Substitutions in a nanobody against a DUF4440 domain-containing protein

The target was a DUF4440 domain-containing protein from Bacteroidota: MIRGEVWKTVRGINRHWAVTEDMDSLALLLHPDMVMVSPDSKEPIRGRKQIVESYRGYARYAQTVSLVEREPSVQLYHNNKTAVVTYLYDLVIKVPSGETQQYSGRDMYTLIFEGGRWVAVAQHYSSLP

The starting nanobody, numbered sequentially along its chain, was: QVQLQESGGGLVQPGGSLRLSCAASGSTFSKLYFGWYRQVPGKERELVATISSSGGTDFADSARGRFTISRGNAKNTVYLQMNNLKPEDTAVYYCWSFSIESLFVQTWGQGTQVTVSS

This is the structural model for those sequences.
Amino acid sequence: MIRGEVWKTVRGINRHWAVTEDMDSLALLLHPDMVMVSPDSKEPIRGRKQIVESYRGYARYAQTVSLVEREPSVQLYHNNKTAVVTYLYDLVIKVPSGETQQYSGRDMYTLIFEGGRWVAVAQHYSSLP
Amino acid sequence: QVQLQESGGGLVQPGGSLRLSCAASGSTFSKLYFGWYRQVPGKERELVATISSSGGTDFADSARGRFTISRGNAKNTVYLQMNNLKPEDTAVYYCWSFSIESLFVQTWGQGTQVTVSS
Repeated sequence: MIRGEVWKTVRGINRHWAVTEDMDSLALLLHPDMVMVSPDSKEPIRGRKQIVESYRGYARYAQTVSLVEREPSVQLYHNNKTAVVTYLYDLVIKVPSGETQQYSGRDMYTLIFEGGRWVAVAQHYSSLP
Repeated sequence: QVQLQESGGGLVQPGGSLRLSCAASGSTFSKLYFGWYRQVPGKERELVATISSSGGTDFADSARGRFTISRGNAKNTVYLQMNNLKPEDTAVYYCWSFSIESLFVQTWGQGTQVTVSS
């Protein structure tokens, strides 16, 4: 159903940067004007191109060991054409030294239904306390 | 946001030494992961050395045993000590960093030229 399609889109975004490292497929799920708000950064990353490059930069220095999404919530608005998605995540990465680092956090995506598909227009992530 | 400023590049003879510095500002120094990359014209940037926020270090095979990397906490600066330099070490060296709290936001310095020749 609609909530399932939205969640599948968010899972697809995560699979593309974390598992397949397929930046072309990732870009297809992002709105051209998307913004990403990151912790410990005053300025958001603005635009699909810059966001894809930030994920490409991540993929160059880190190997995702695991990414687990938990407790997804999908809220639909505007006649089922706008969605707000939240979830908790557990992320394990390997950095160039060979060390693993573990992160627990939360993610929020805003998506719109446009051109027959869901695309992300905003993202905000941060670490859990 | 992290801001990085490299210094210490220059011309040196084979077998010589140089120390590169990377001064960091705009974020908490103890939370920063650092790397040094280098780039020869026409080639992609390659990793040379890293130092984690906890002080763990690693080196590319080409640098291992000749280079060391350290953190100067009092000056919020990371150092790359390069010894026994060879002509193939000639490149532009870039400091690179990310905050361990913000994995997808990386910062590059402007680069500093290292030239090893007779």

All structures and binding outcomes described here were computed predictions, and none was measured.

The first trial combined Y33L, S99H and S102Y. In CDR1, Tyr33 lay against target Val95 and Pro96, while in CDR3, Ser99 and Ser102 hydrogen-bonded to target Asp40 and the Pro39 backbone, respectively. Predicted affinity decreased sharply, leaving the starting design as the running best. The variant could not be placed reliably, so no contacts explained the loss.

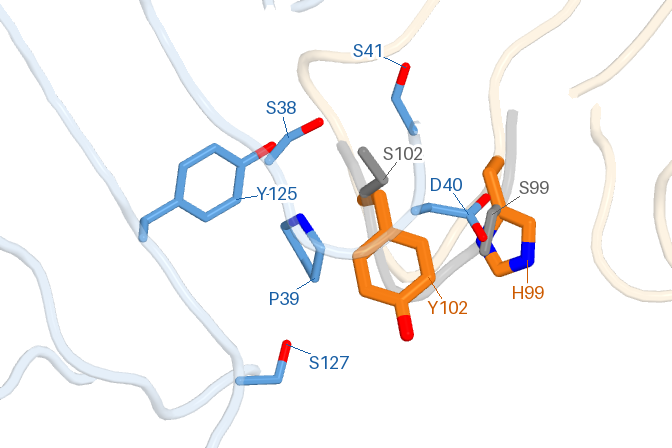
S102Y and S99H near target Pro39 and Asp40, with old side chains gray, new ones orange and target residues blue. These views use one predicted model apiece and draw its polar contacts as dashes; the text goes by what most predictions agree on, which may be fewer bonds.

Next came S99N, at the serine bonded to target Asp40, and Q106T, at a CDR3 glutamine resting on target Gly57 and Tyr61. The pair came out far behind in the prediction. Asn99 kept the hydrogen bond, but Thr106 only grazed the target helix, which its branched side chain may have fitted poorly.

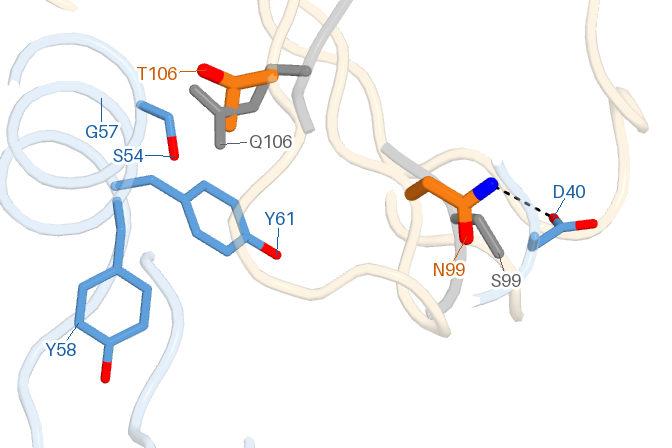
Q106T and S99N with target Asp40, Gly57 and Tyr61.

Trial 3 made E101W and F104L in CDR3. Glu101 sat near the like-charged target Asp40, and Phe104 nestled among target Trp17, Tyr55, Tyr58 and Tyr125. A large decrease in predicted affinity followed. No dependable placement emerged; leucine may have underfilled the aromatic pocket, though the tryptophan could also have been responsible.

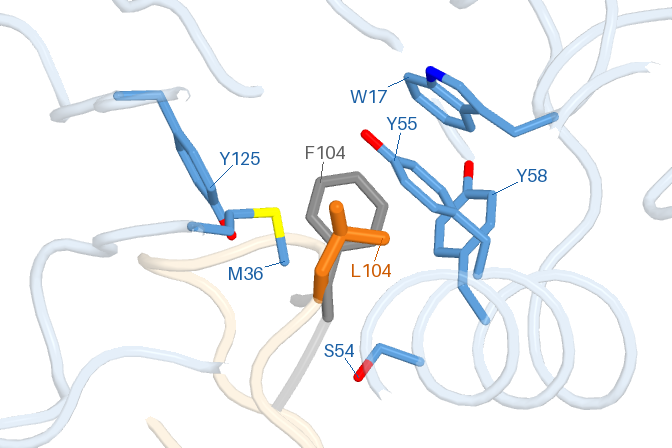
F104L among target Trp17, Tyr55, Tyr58 and Tyr125.

S99D, S102N and L103D replaced the two serines facing target Asp40 and Pro39, and a CDR3 leucine lying against target Tyr58, Ile93 and Tyr103. The prediction put this variant far behind. Its position was uncertain, but one carboxylate beside another, and a further charge on a hydrophobic patch, were plausible costs.

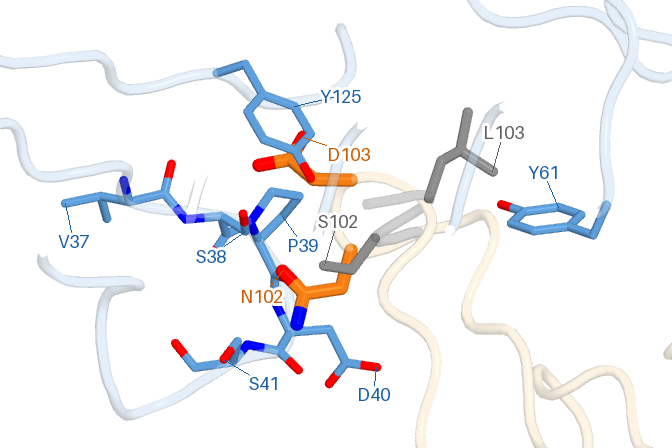
L103D and S102N, overlaid on the earlier design's pose, near target Pro39, Asp40 and Tyr61.

Trial 5 paired E101D, beside target Asp40, with V105R, where the CDR3 valine skimmed target Ser38, Ser41 and Ile45. Predicted affinity decreased. Arg105 hydrogen-bonded to target Ser41 and the Glu43 and Pro44 backbone, but the nanobody shifted, and its Ser99 and Ser102 lost their hydrogen bonds. The new bonds apparently did not compensate, and Asp101 left the charge repulsion in place.

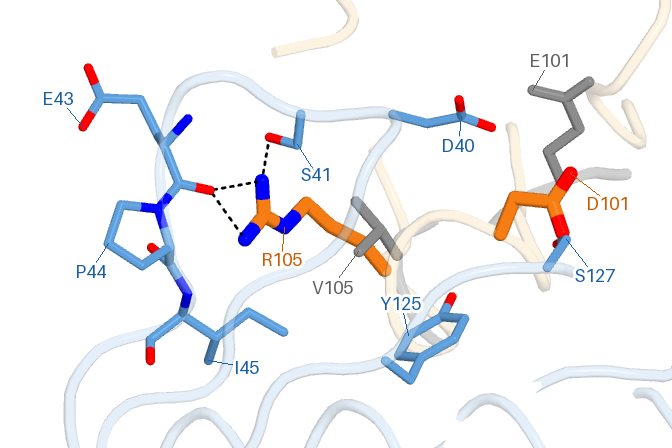
E101D and V105R with target Asp40, Ser41, Glu43 and Pro44.

S54N and I100L changed a CDR2 serine just within reach of target Glu99 and a CDR3 isoleucine whose backbone bonded to target Tyr103. This design fell far behind in the prediction. Asn54 gained a hydrogen bond to that glutamate, but Leu100 lost the backbone bond, and binder Leu103 left target Tyr58. A less well seated CDR3 probably outweighed the gain.

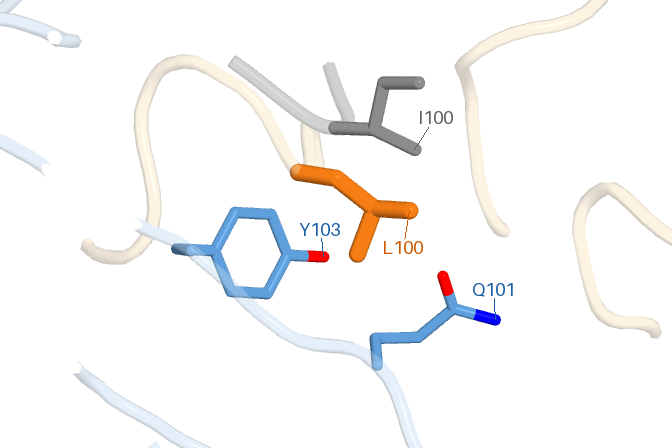
I100L beside target Gln101 and Tyr103.

Trial 7 brought together S27T, S54Y and L103M. Binder Ser27 and Ser54 only brushed target Asp40 and Glu99, respectively, whereas Leu103 occupied the hydrophobic patch around target Ile93. Modelled affinity decreased greatly. Without a trustworthy model of the complex, the cause remained open.

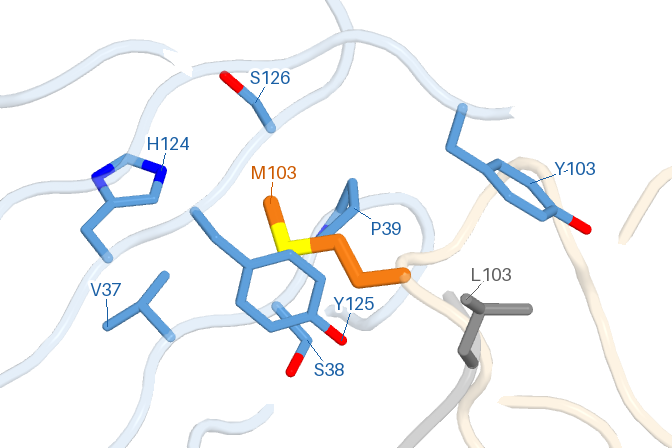
L103M, overlaid on the earlier design's pose, near target Pro39, Tyr103 and Tyr125.

S99L, I100V and S102V altered the CDR3 residues hydrogen-bonded to target Asp40, Tyr103 and Pro39. Predicted affinity was essentially unchanged, and the substitutions were not kept. In a shifted pose, Leu99 lost its hydrogen bond, Val100 retained its own and reached target Tyr61, and the Val102 backbone bonded to target Tyr125. Gains and losses seemed to cancel.

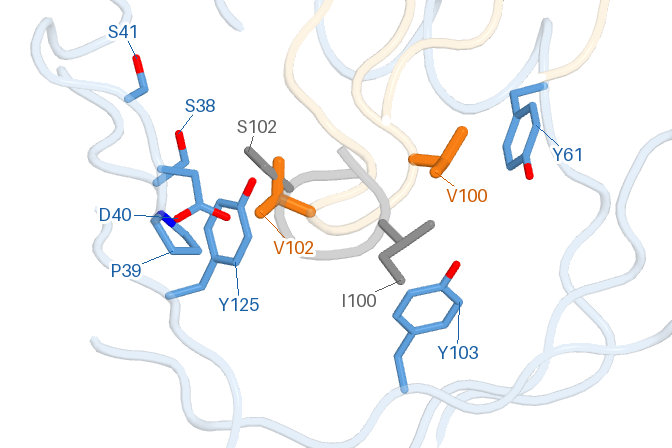
S102V and I100V with target Pro39, Tyr61, Tyr103 and Tyr125.

Trial 9 made F98M, I100V and E101R in CDR3. Phe98 leaned on target Tyr61, Ile100 made its backbone bond to target Tyr103, and Glu101 faced target Asp40. The variant came out ahead in the prediction and became the running best, carrying all three substitutions forward. Arg101 formed a salt bridge with target Asp40, Met98 touched both target Tyr58 and Tyr61, and Val100 kept the backbone bond. Binder Ser102 also gained a backbone bond to target Tyr125. Turning repulsion into attraction was a likely benefit, although no substitution was tested alone.

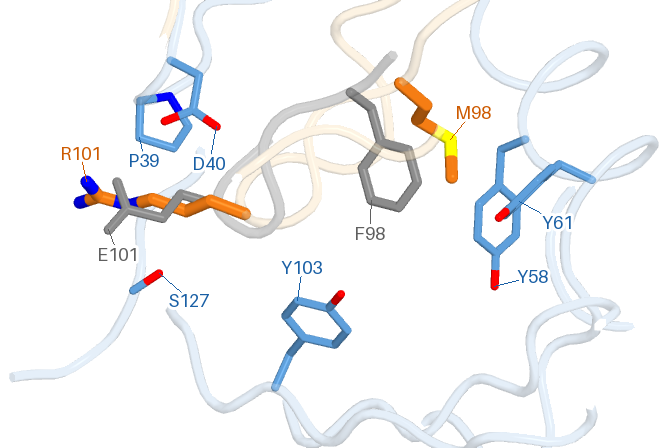
E101R and F98M with target Asp40, Tyr58 and Tyr61.

L32Y and Q106N followed. Leu32 in CDR1 had no lasting contact, while Gln106 now lay along target Ser54 and Gly57, hydrogen-bonded to that serine's backbone. Predicted affinity increased, and both substitutions joined the running best. Asn106 kept the bond, and Tyr32 found no consistent partner. Elsewhere, binder Tyr37 met target Arg60, binder Trp96 met target Gly57, and binder Thr50 hydrogen-bonded to target Tyr61. The shorter amide may have let the nanobody settle against the helix, though Tyr32 could have helped indirectly.

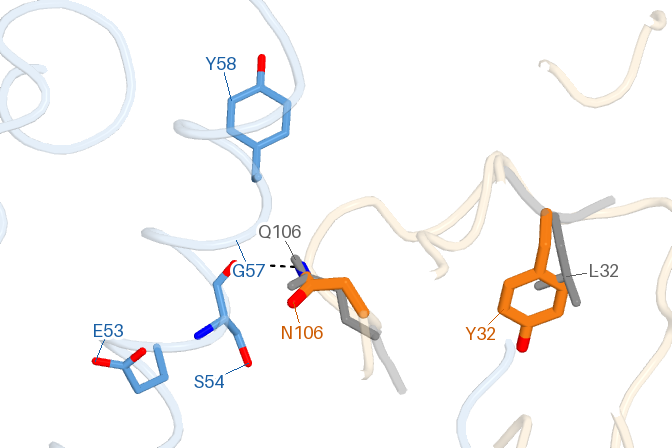
Q106N and L32Y, shown with target Ser54 and Gly57.

Trial 11 combined D58N, S102I and L103F. Asp58 in CDR2 touched target Pro96, Ser102 lay by target Pro39 and Tyr125, and Leu103 covered its hydrophobic patch. The result trailed far behind in the prediction. No reliable binding arrangement was found, so crowding by the larger CDR3 side chains was only a guess.

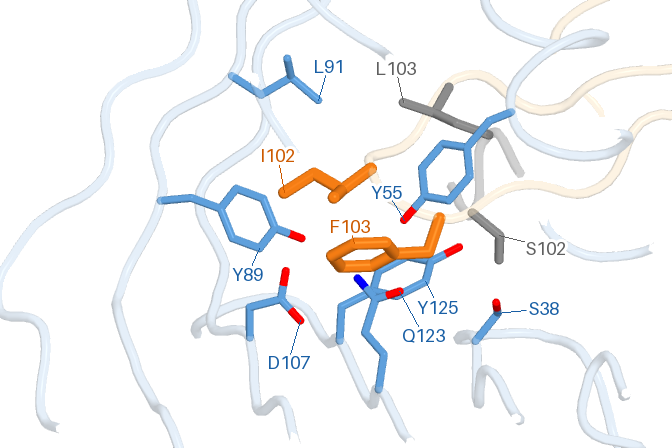
L103F and S102I, overlaid on the earlier design's pose, near target Tyr55, Leu91 and Tyr125.

L103I swapped the leucine on target Tyr58, Ile93 and Tyr103 for its isomer, and N106Q restored glutamine where asparagine bonded to target Ser54. Computed affinity decreased. Both positions kept their partners, but binder Trp96 left target Gly57, and binder Ser102 lost its bond to target Tyr125. Small changes of shape may thus have acted through neighbouring contacts.

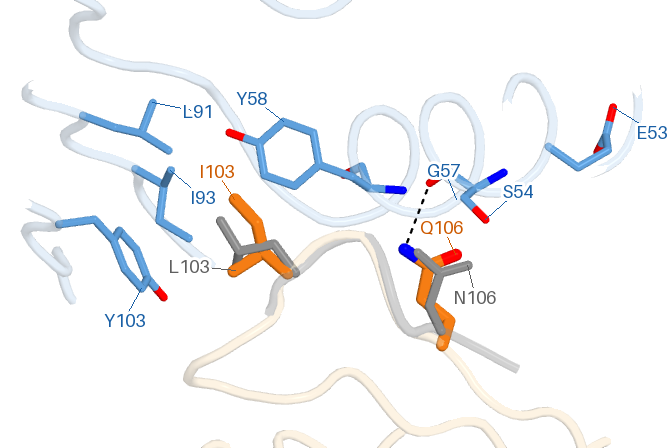
L103I and N106Q with target Ser54, Tyr58, Ile93 and Tyr103.

Trial 13 introduced Y33E and R101L. Tyr33 rested on target Tyr61 and Val95, and Arg101 paired with target Asp40. The design came out behind in the prediction. Glu33 hydrogen-bonded to target Tyr61, but the valine contact and the hydrogen bond from binder Thr50 disappeared. Leu101 still touched the aspartate without complementing its charge. Either substitution could have caused the decline.

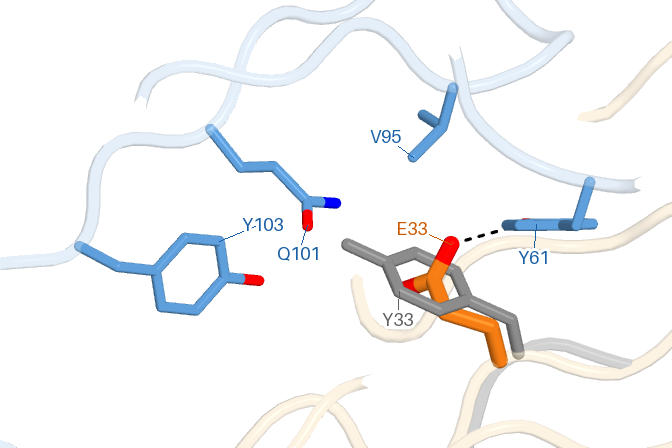
Y33E near target Tyr61 and Val95.

Y33A removed the same ring from target Tyr61 and Val95, while S52Y replaced a CDR2 serine hydrogen-bonded to target Glu99. There was a steep decrease in predicted affinity. Tyr52 reached target Tyr61, Pro96 and Ser97, but Ala33 made scant contact, and binder Thr50 lost its hold on target Tyr61 and Pro96. A ring at position 52 apparently could not stand in for one at 33.

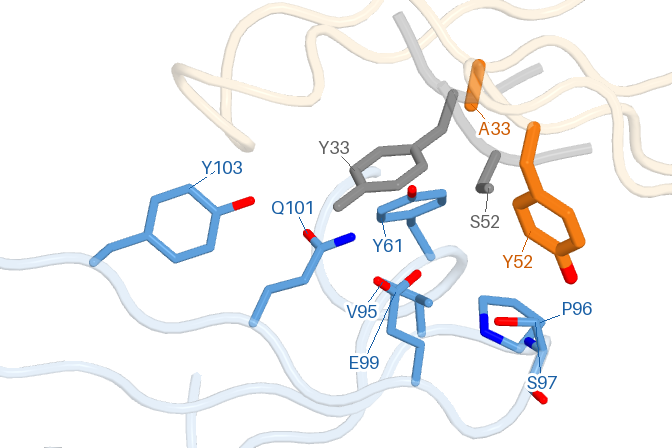
S52Y and Y33A with target Tyr61, Pro96, Ser97 and Glu99.

Trial 15 made S54D and L103P. Binder Ser54 now hydrogen-bonded to target Glu99, and Leu103 contacted target Tyr58, Ile93 and Tyr103. The variant finished about level in the prediction, so the running best stood. Asp54 sat near the like-charged glutamate, and Pro103 kept only the two tyrosines. New hydrogen bonds from binder Tyr33 to target Glu99 and Gln101 may have offset these costs.

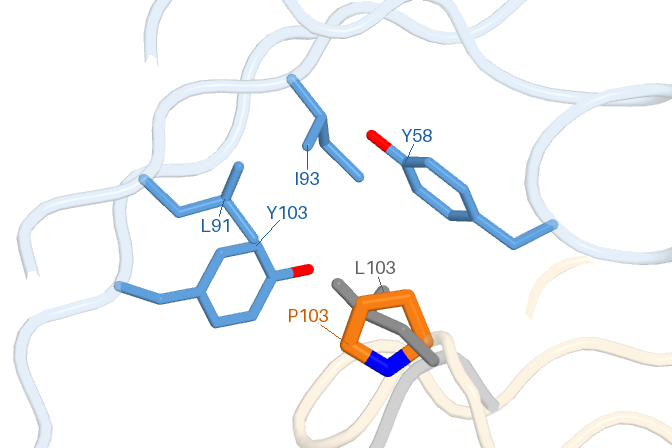
L103P beside target Tyr58, Ile93 and Tyr103.

M98V and V100L changed the methionine spanning target Tyr58 and Tyr61 and the valine bonded through its backbone to target Tyr103. Expected affinity decreased heavily. Leu100 retained that bond, but Val98 no longer reached target Tyr58, and binder Thr50, Trp96 and Ser102 each lost an interaction. Shorter reach at 98 was one possible cause; leucine at 100, also present in trial 6, was another.

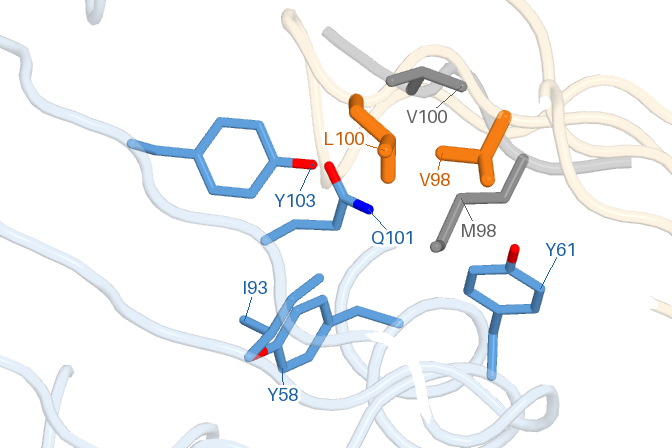
V100L and M98V with target Tyr58, Tyr61 and Tyr103.

Trial 17 combined S52A, V105A and N106Q. Ser52 bonded to target Glu99, Val105 lightly met target Ser38 and Ser41, and Asn106 bonded to the target Ser54 backbone. The prediction placed this design far behind. Ala52 lost the hydrogen bond, and Ala105 had no persistent contact. Gln106 kept its bond, but binder Trp96 again left target Gly57. The missing hydroxyl and the longer amide may both have contributed.

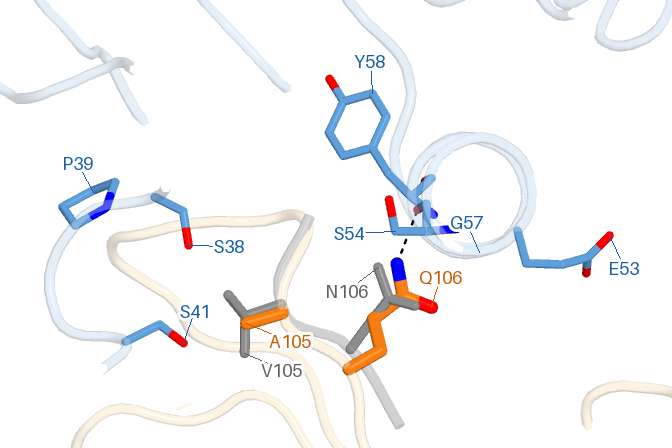
N106Q and V105A with target Ser38, Ser41, Ser54 and Gly57.

The overall best design came from trial 10. It carried L32Y, F98M, I100V, E101R and Q106N, had a confidently modelled interface, and came out far ahead of the start in the prediction: QVQLQESGGGLVQPGGSLRLSCAASGSTFSKYYFGWYRQVPGKERELVATISSSGGTDFADSARGRFTISRGNAKNTVYLQMNNLKPEDTAVYYCWSMSVRSLFVNTWGQGTQVTVSS

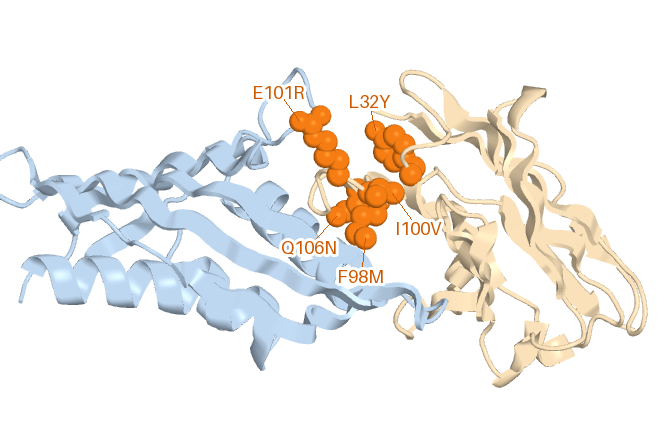
The final complex, with the target pale blue, the nanobody pale orange and side chains that differ from the start as orange spheres.

The predictions favored an interface carried mainly by CDR3, although each preference was inferred from grouped substitutions. On the binder, they favored a positive Arg101 opposite target Asp40, an aromatic Phe104 in the pocket around target Trp17, and a long, flexible Met98 across target Tyr58 and Tyr61. Leucine suited position 103, with proline tolerated in one combination. Compact Val100 and Ser102 supplied backbone bonds, and the short amide of Asn106 fitted the target helix. Outside CDR3, the favored arrangement kept the Tyr33 ring and Thr50 hydroxyl against target Tyr61, and a small hydrogen-bond donor, Ser52, facing target Glu99.

The predictions generally went against designs with an acid facing target Asp40, a charged or larger residue at binder position 103, leucine at 100, or no ring at 33 or 104. They also warned against adding peripheral hydrogen bonds at the cost of unseating CDR3.